User: A histidine on one of the target's helices lies among residues from two of this nanobody's binding loops. The target is an ACT domain-containing protein from Peptoniphilus.

Target sequence: MKAVINIVGKDKVGIVHKSTGLLVKYGINIVDINQTIIDGYFNMIMIVDISKMSGSFDDLIHDYGKLEREIEVKIKVMHEDIFNAMHII

Starting nanobody: QVQLQESGGGLVQAGGSLRLSCAASGRTSGILTMGWFRQAPGTEREFVAAISAIGVYTYYADSVKGRFTISIDKAKNTVYLQMNSLKPEDTAVYYCAALSLQRSGSGHLYWGQGTQVTVSS

The two are predicted to dock like this:
């Protein structure tokens, strides 16, 4: 069971360290991570394993919403099942 | 490969203090965040506190805010948990954890062996 976390903004240090701090809070492993810089914006996409997370997925979404506001970045958190359903052909 | 070694656990009276330490060794250059969890018998492991490897960002469980302080000595790759105003409900095995990026592009959460903290009433 996985989720996709996409973060875009100018505060690279905050994005990397604050977002992964939340992963530790919930005991979440990173399956894959990609980081790019496009036109001065840092873009990070993480695929994470939520199968054994502590706490609820809703709590994780709420914490990332707080982070989005705190460091003024754009964050999208999506459960893998929702993401896979969007790729139905 | 990251190895974590906890120390500083023990028996203390309610209202007392303890300081836990966790030294990281092995491939420590990939560590992004270190933290502490605890588990009492018959309960799920619960989050206590975390700190970024750069030492700036901290996170605390509500149950420990104002009583516990997490810190890091980056030169020693060692995280500390100062536990003040201890209560019997703080009794648990305390586990150190580290989230580290691997060369494969994955990130793995490593765990220590645990150290027992017992708070007597």
């Amino acid at each position: 069971m996985k989720a996709v976390i996409n973060i875009v903004g100018k505060d690279k240090v905050g994005i990397v360290h604050k977002s992964t701090g939340l992963l530790v809070k919930y005991g979440i492993n990173i399956v894959d991570i990609n980081q790019t810089i496009i036109d001065g914006y840092f873009n990070m996409i993480m695929i994470v394993d939520i199968s054994k997370m502590s706490g609820s997925f809703d709590d994780l979404i709420h914490d990332y919403g707080k982070l989005e506001r705190e460091i003024e970045v754009k964050i999208k958190v999506m459960h893998e099942d929702i993401f896979n359903a969007m790729h139905i052909i | 490969q990251v190895q974590l070694q906890e120390s500083g656990g023990g028996l203390v009276q309610a209202g007392g203090s303890l300081r836990l330490s966790c030294a990281a060794s092995g491939r420590t250059s990939g560590i992004l965040t270190m933290g502490w969890f605890r588990q009492a018998p018959g309960t799920e492991r619960e989050f206590v506190a975390a700190i970024s490897a750069i030492g700036v960002y901290t996170y605390y469980a509500d149950s420990v805010k104002g009583r516990f302080t997490i810190s890091i000595d980056k030169a020693k790759n060692t995280v500390y948990l100062q536990m003040n105003s201890l209560k019997p409900e703080d009794t648990a095995v305390y586990y150190c954890a580290a989230l580290s990026l691997q060369r494969s592009g994955s990130g793995h959460l490593y765990w220590g062996q645990g150290t027992q903290v017992t708070v007597s009433s």

How do the two meet?

Reply: That histidine is target His17, and its helix runs on past Thr20, Gly21 and Val24. The nanobody's CDR1, CDR2 and framework cover the helix, while CDR3 reaches the neighbouring loop and strand, from Gly27 to Ile33. Nanobody numbering is sequential along the chain. All structures and binding changes here are computed, not measured.

User: Nanobody Ser106, in CDR3, only grazes target Ile30 and Val31. Assess whether S106R damages binding.

Reply: It doesn't; predicted binding is stable. Arginine brushes the same two residues, so its extra length and charge apparently find no partner. The parent sequence, meaning the best design so far, stays unchanged.

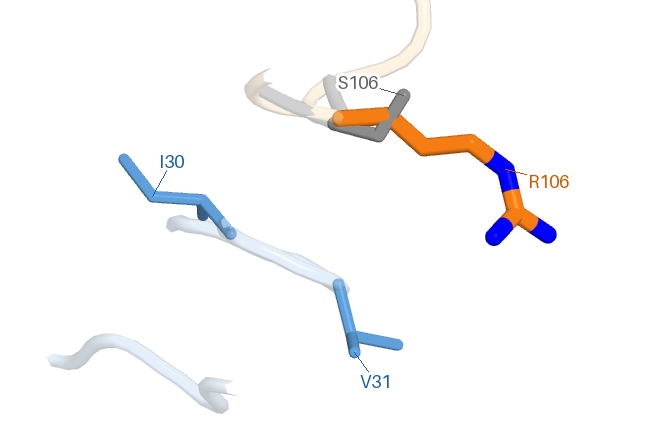
S106R beside target Ile30 and Val31, with the old side chain gray, the new one orange and target residues blue. Here and below, any dashes link polar atoms that lie close in one sampled model; the description keeps to bonds found in a majority of the models.

User: Nanobody Tyr57 in CDR2 rests against target Gly14, His17 and Lys18. In CDR3, Leu99 contacts target Thr20 and Val24, while Leu109 touches Gly27 and hydrogen-bonds through its backbone to Asn29. In which direction does Y57D+L99F+L109H push binding?

Reply: Steeply downward in the prediction, with no reliable bound arrangement. Three packing side chains change together, so none can be singled out.

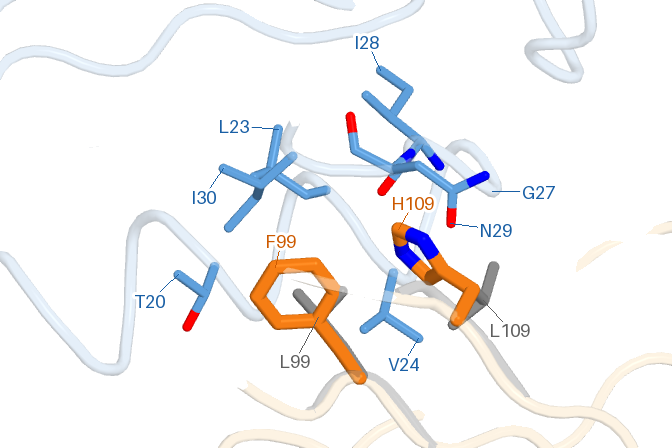
L99F and L109H laid onto the parent's pose, near target Thr20, Val24, Gly27 and Asn29.

User: Back to nanobody Ser106 and its light touch on target Ile30 and Val31. True or false: the S106K mutant binds less tightly than the parent sequence.

Reply: False; predicted binding is roughly equal, and the parent stays. Lysine makes the same faint contacts, suggesting that a long, flexible side chain can point into solvent here.

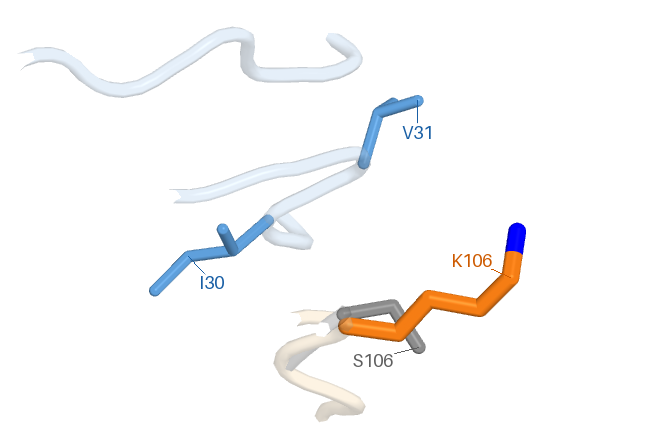
S106K beside target Ile30 and Val31.

User: Nanobody Gly107, also in CDR3, makes a backbone-to-backbone hydrogen bond with target Ile30. Assess whether G107V damages binding.

Reply: It does; predicted binding suffers badly, and no dependable pose emerges. Glycine allows close approach and unusual backbone angles. Branched valine probably crowds the strand or distorts the loop that pairs with it.

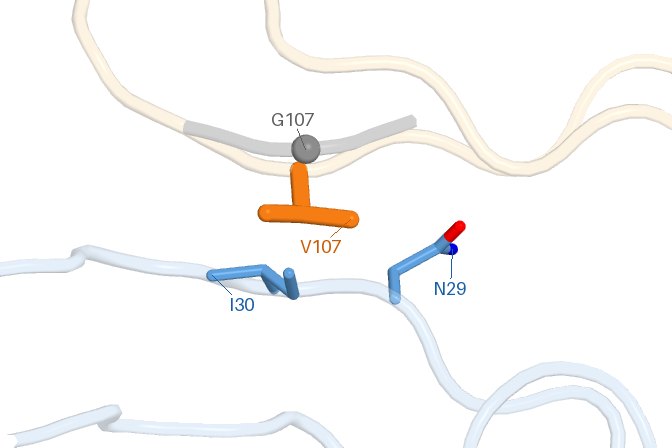
G107V laid onto the parent's pose, beside target Asn29 and Ile30.

User: Nanobody Ser52 and Ile54, in CDR2, both lean on target His17, and Leu99 lies against target Thr20 and Val24. In which direction does S52I+I54F+L99R push binding?

Reply: Far downward, by prediction, leaving the placement uncertain. Added bulk around His17 could be responsible, as could a charge against Val24, but this mutant cannot separate them.

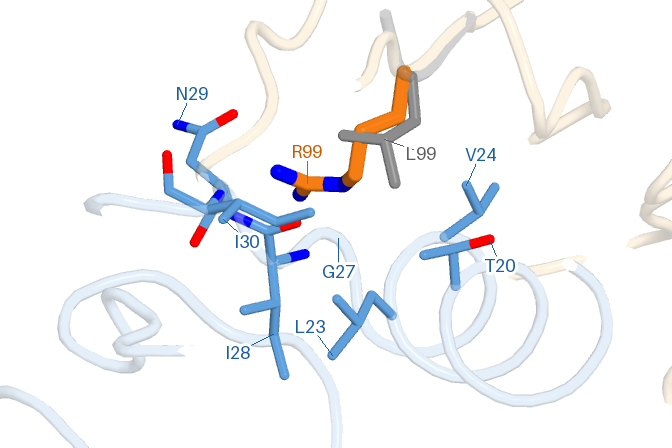
L99R laid onto the parent's pose, near target Thr20, Leu23 and Val24.

User: True or false: S106Y, replacing the nanobody serine that skims target Ile30 and Val31, binds less tightly than the parent sequence.

Reply: True, it is predicted to bind less tightly, and its pose is uncertain. Since arginine and lysine fit, length alone seems harmless. A rigid ring may be harder to turn away from the strand.

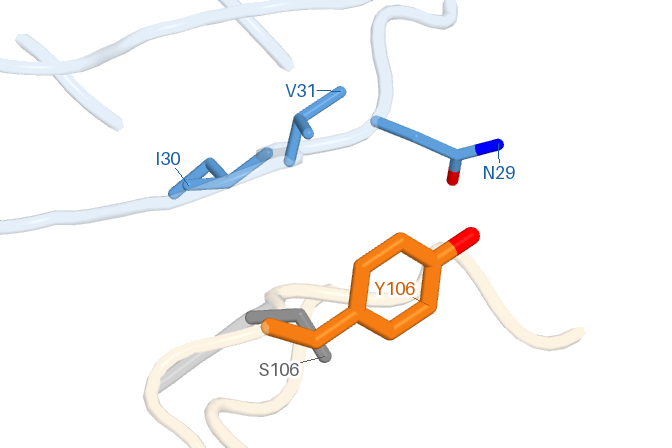
S106Y near target Asn29, Ile30 and Val31.

User: Nanobody Leu109 touches target Gly27, with its backbone bonded to Asn29. Assess whether L109I damages binding.

Reply: It doesn't; predicted binding improves. Isoleucine keeps both interactions and adds contact with target Ile28. Branching closer to the backbone may suit this loop's shape and favor an extended CDR3. This mutant becomes the parent sequence.

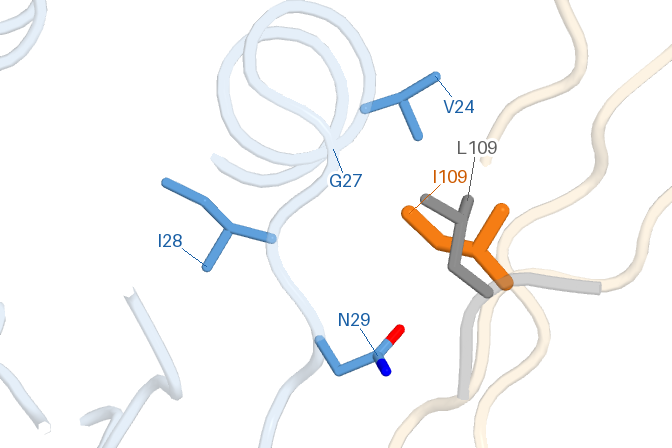
L109I near target Val24, Gly27, Ile28 and Asn29.

User: With Ile109 in place, nanobody Ser106 still just brushes target Ile30 and Val31. In which direction does S106R push binding?

Reply: Nowhere; the prediction stays put. Arginine again makes only marginal contact with that pair, and it is not kept.

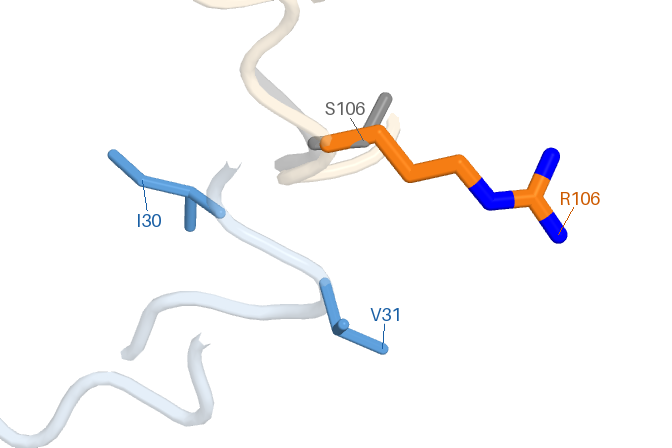
S106R next to target Ile30 and Val31.

User: Nanobody Tyr57 lies across target Gly14, His17 and Lys18. True or false: Y57D alone binds less tightly than the parent sequence.

Reply: True, modelled binding is weaker. Aspartate touches target Lys18 and forms a salt bridge with it, but no longer reaches Gly14 or His17. An exposed salt bridge often gains little because water competes for both charges, and here it probably cannot replace a large side chain's packing.

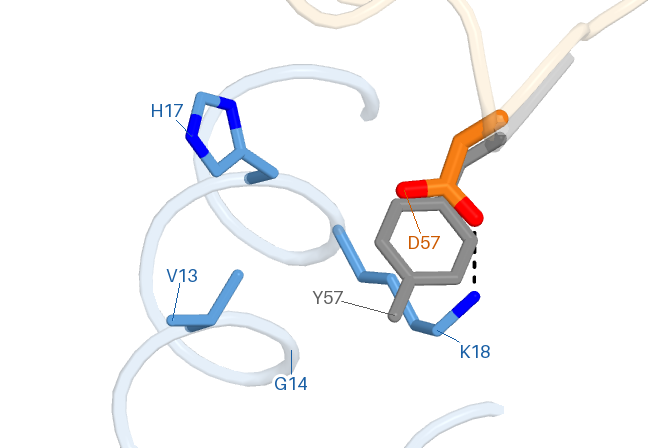
Y57D near target Val13, Gly14, His17 and Lys18.

User: In which direction does Y57M push binding, replacing the same tyrosine over target Gly14, His17 and Lys18?

Reply: Upward, in the prediction. Methionine also gives up Gly14 and His17, but keeps Lys18 and reaches target Glu70 and Ile71. Elsewhere, nanobody Thr33 in CDR1 gains hydrogen bonds to target Thr20 and the Gly21 backbone, and framework Phe37 gains contact with target Lys25. A flexible, nonpolar chain seems to find alternative packing and let the nanobody settle closer. Y57M joins L109I in the parent sequence.

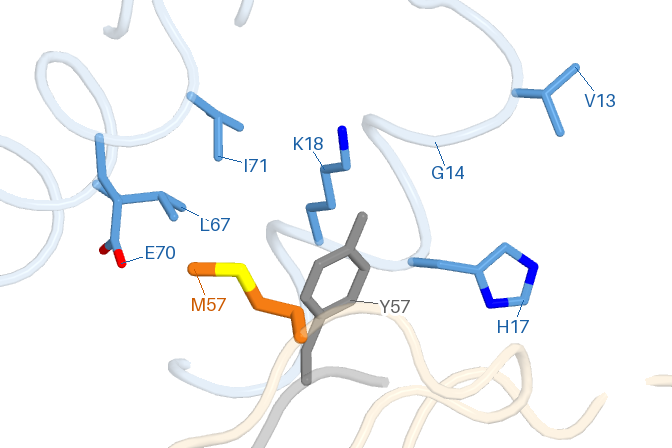
Y57M among target Gly14, His17, Lys18, Glu70 and Ile71.

User: Nanobody Ser106 remains at the fringe of target Ile30 and Val31. Assess whether S106R damages binding in this parent.

Reply: It doesn't; computed binding holds steady. Arginine's contacts are as slight as serine's, and the parent is unchanged.

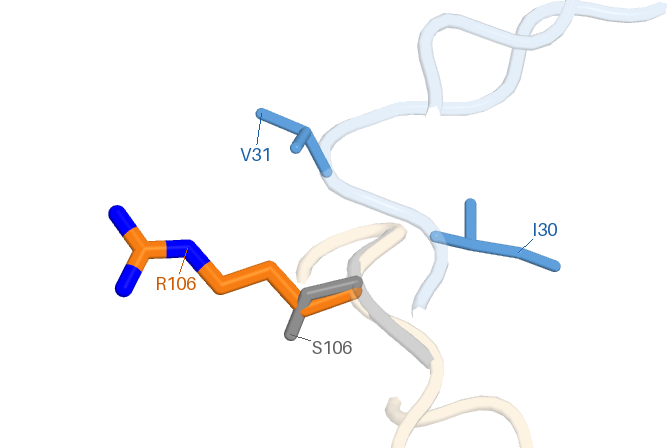
S106R alongside target Ile30 and Val31.

User: In CDR1, nanobody Ile31 grazes target His17, while Leu32 contacts Val16 and Thr20 and bonds through its backbone to His17. Nanobody Ser106 skims target Ile30 and Val31. In which direction does I31N+L32H+S106M push binding?

Reply: Sharply downward by prediction, with no trustworthy pose. Leu32 is the most engaged of the three, so a polar ring there is a plausible cause, but no mutant isolates it.

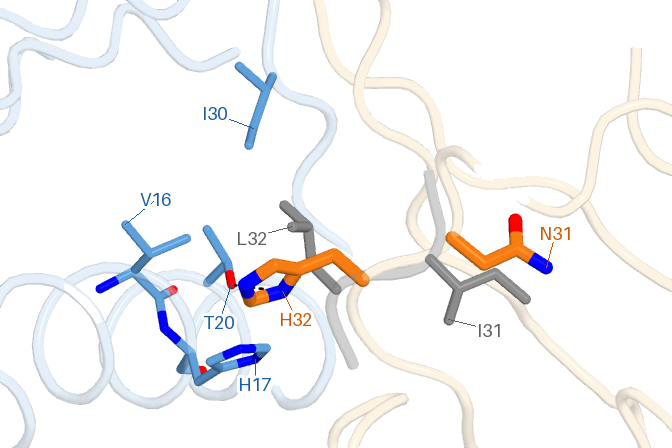
L32H and I31N near target Val16, His17, Thr20 and Ile30.

User: Nanobody Leu99 now sits against target Thr20, Leu23 and Val24. True or false: L99Y binds less tightly than the parent sequence.

Reply: True, predicted binding is much weaker, and no convincing pose is found. This largely nonpolar patch probably lacks room for tyrosine's ring and hydroxyl. That fits the losses in the combinations carrying L99F and L99R, without proving their cause.

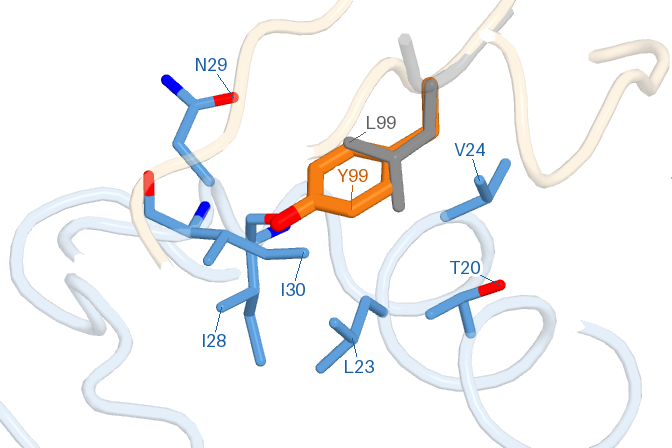
L99Y laid onto the parent's pose, near target Thr20, Leu23 and Val24.

User: Nanobody Tyr59, in CDR2, covers target Gly21 and Leu22 and hydrogen-bonds to the Lys18 backbone. Assess whether Y59F damages binding.

Reply: It doesn't; predicted binding is about the same. Phenylalanine loses the hydrogen bond, keeps Gly21 and Leu22, and adds target Leu67. Either the hydroxyl contributes little or the new packing offsets its loss. The parent keeps tyrosine.

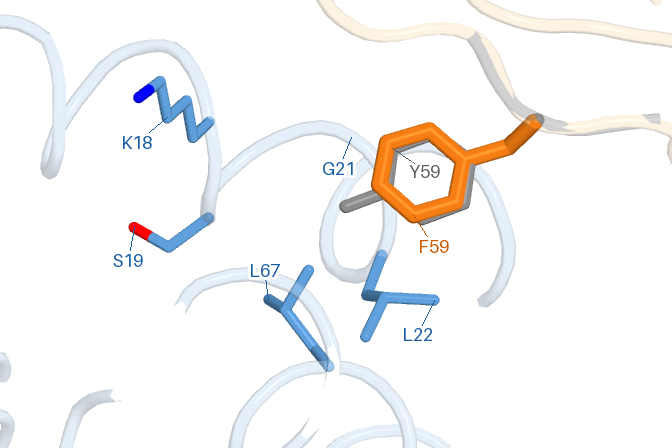
Y59F near target Lys18, Gly21, Leu22 and Leu67.

User: Nanobody Val56 in CDR2 contacts target Lys18. In CDR3, Ser106 brushes target Ile30 and Val31, and His108 grazes Asn29. In which direction does V56G+S106R+H108F push binding?

Reply: Upward, according to the prediction. Gly56 has no steady target contact, and Arg106 and Phe108 remain as marginal as their predecessors. Nanobody Thr33 gains a hydrogen bond to the target His17 backbone, while Met57 loses target Ile71 and Ile109 loses target Ile28. These contacts don't clearly explain the gain. S106R alone changes little, but no single mutation can take the credit. All three enter the parent sequence.

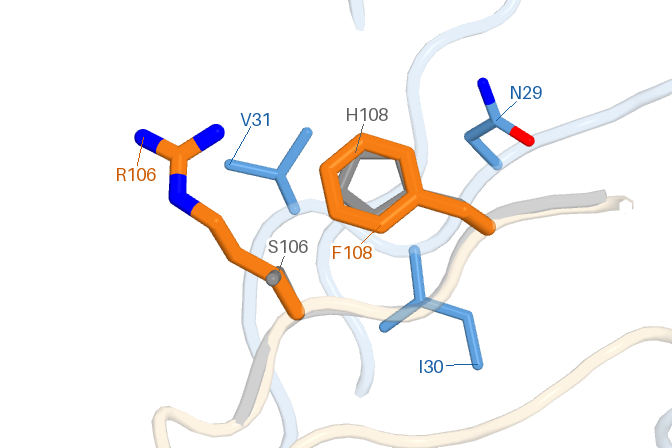
S106R and H108F near target Asn29, Ile30 and Val31.

User: Nanobody Tyr59 still lies over target Gly21 and Leu22, bonded to the Lys18 backbone. True or false: Y59R binds less tightly than the parent sequence.

Reply: True, it is expected to bind far less tightly, with no reliable pose, so the parent stays. Given that phenylalanine is tolerated, the flat ring probably matters most. Arginine also brings positive charge near target Lys18 and Lys25.

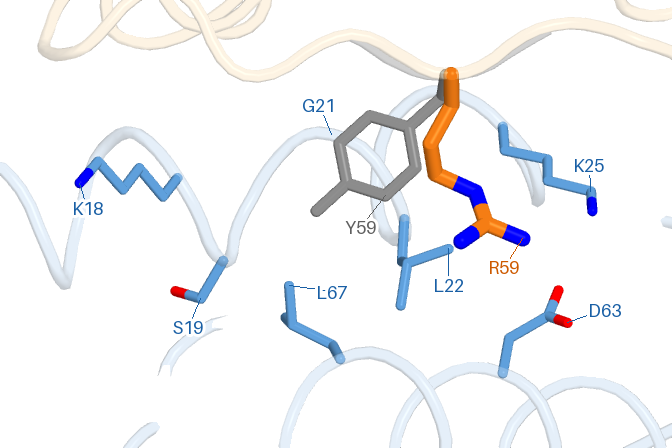
Y59R laid onto the parent's pose, near target Lys18, Gly21, Leu22 and Lys25.

User: Which design is best overall?

Reply: The one carrying V56G+Y57M+S106R+H108F+L109I. Its predicted binding is far better than the starting nanobody's, and its modelled interface is confident.

Final nanobody: QVQLQESGGGLVQAGGSLRLSCAASGRTSGILTMGWFRQAPGTEREFVAAISAIGGMTYYADSVKGRFTISIDKAKNTVYLQMNSLKPEDTAVYYCAALSLQRSGRGFIYWGQGTQVTVSS

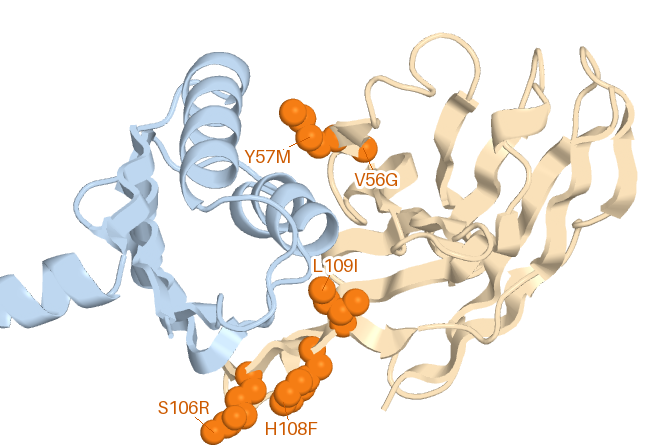
The final complex, with the target pale blue, the nanobody pale orange and side chains that differ from the start as orange spheres.

User: What does this target want from a binder?

Reply: The predictions favor close, mostly nonpolar packing along the helix from target His17 to Lys25. That means leucine at nanobody position 99 against target Thr20, Leu23 and Val24, tyrosine or phenylalanine at 59 over Gly21 and Leu22, and flexible methionine at 57 beside Lys18 and Glu70. Nanobody Leu32, Thr33, Ser52, Ile54, Phe37 and Phe47 complete the cover, with Thr33 supplying hydrogen bonds, though none is tested individually.

Along the target's loop and strand, they favor backbone hydrogen bonds, with glycine at nanobody position 107 facing target Ile30 and isoleucine at 109 beside Gly27 and Asn29. Position 106 accepts serine, arginine or lysine. They disfavor tyrosine at 99 or 106, valine at 107, arginine at 59, and trading the packing at 57 for an aspartate salt bridge.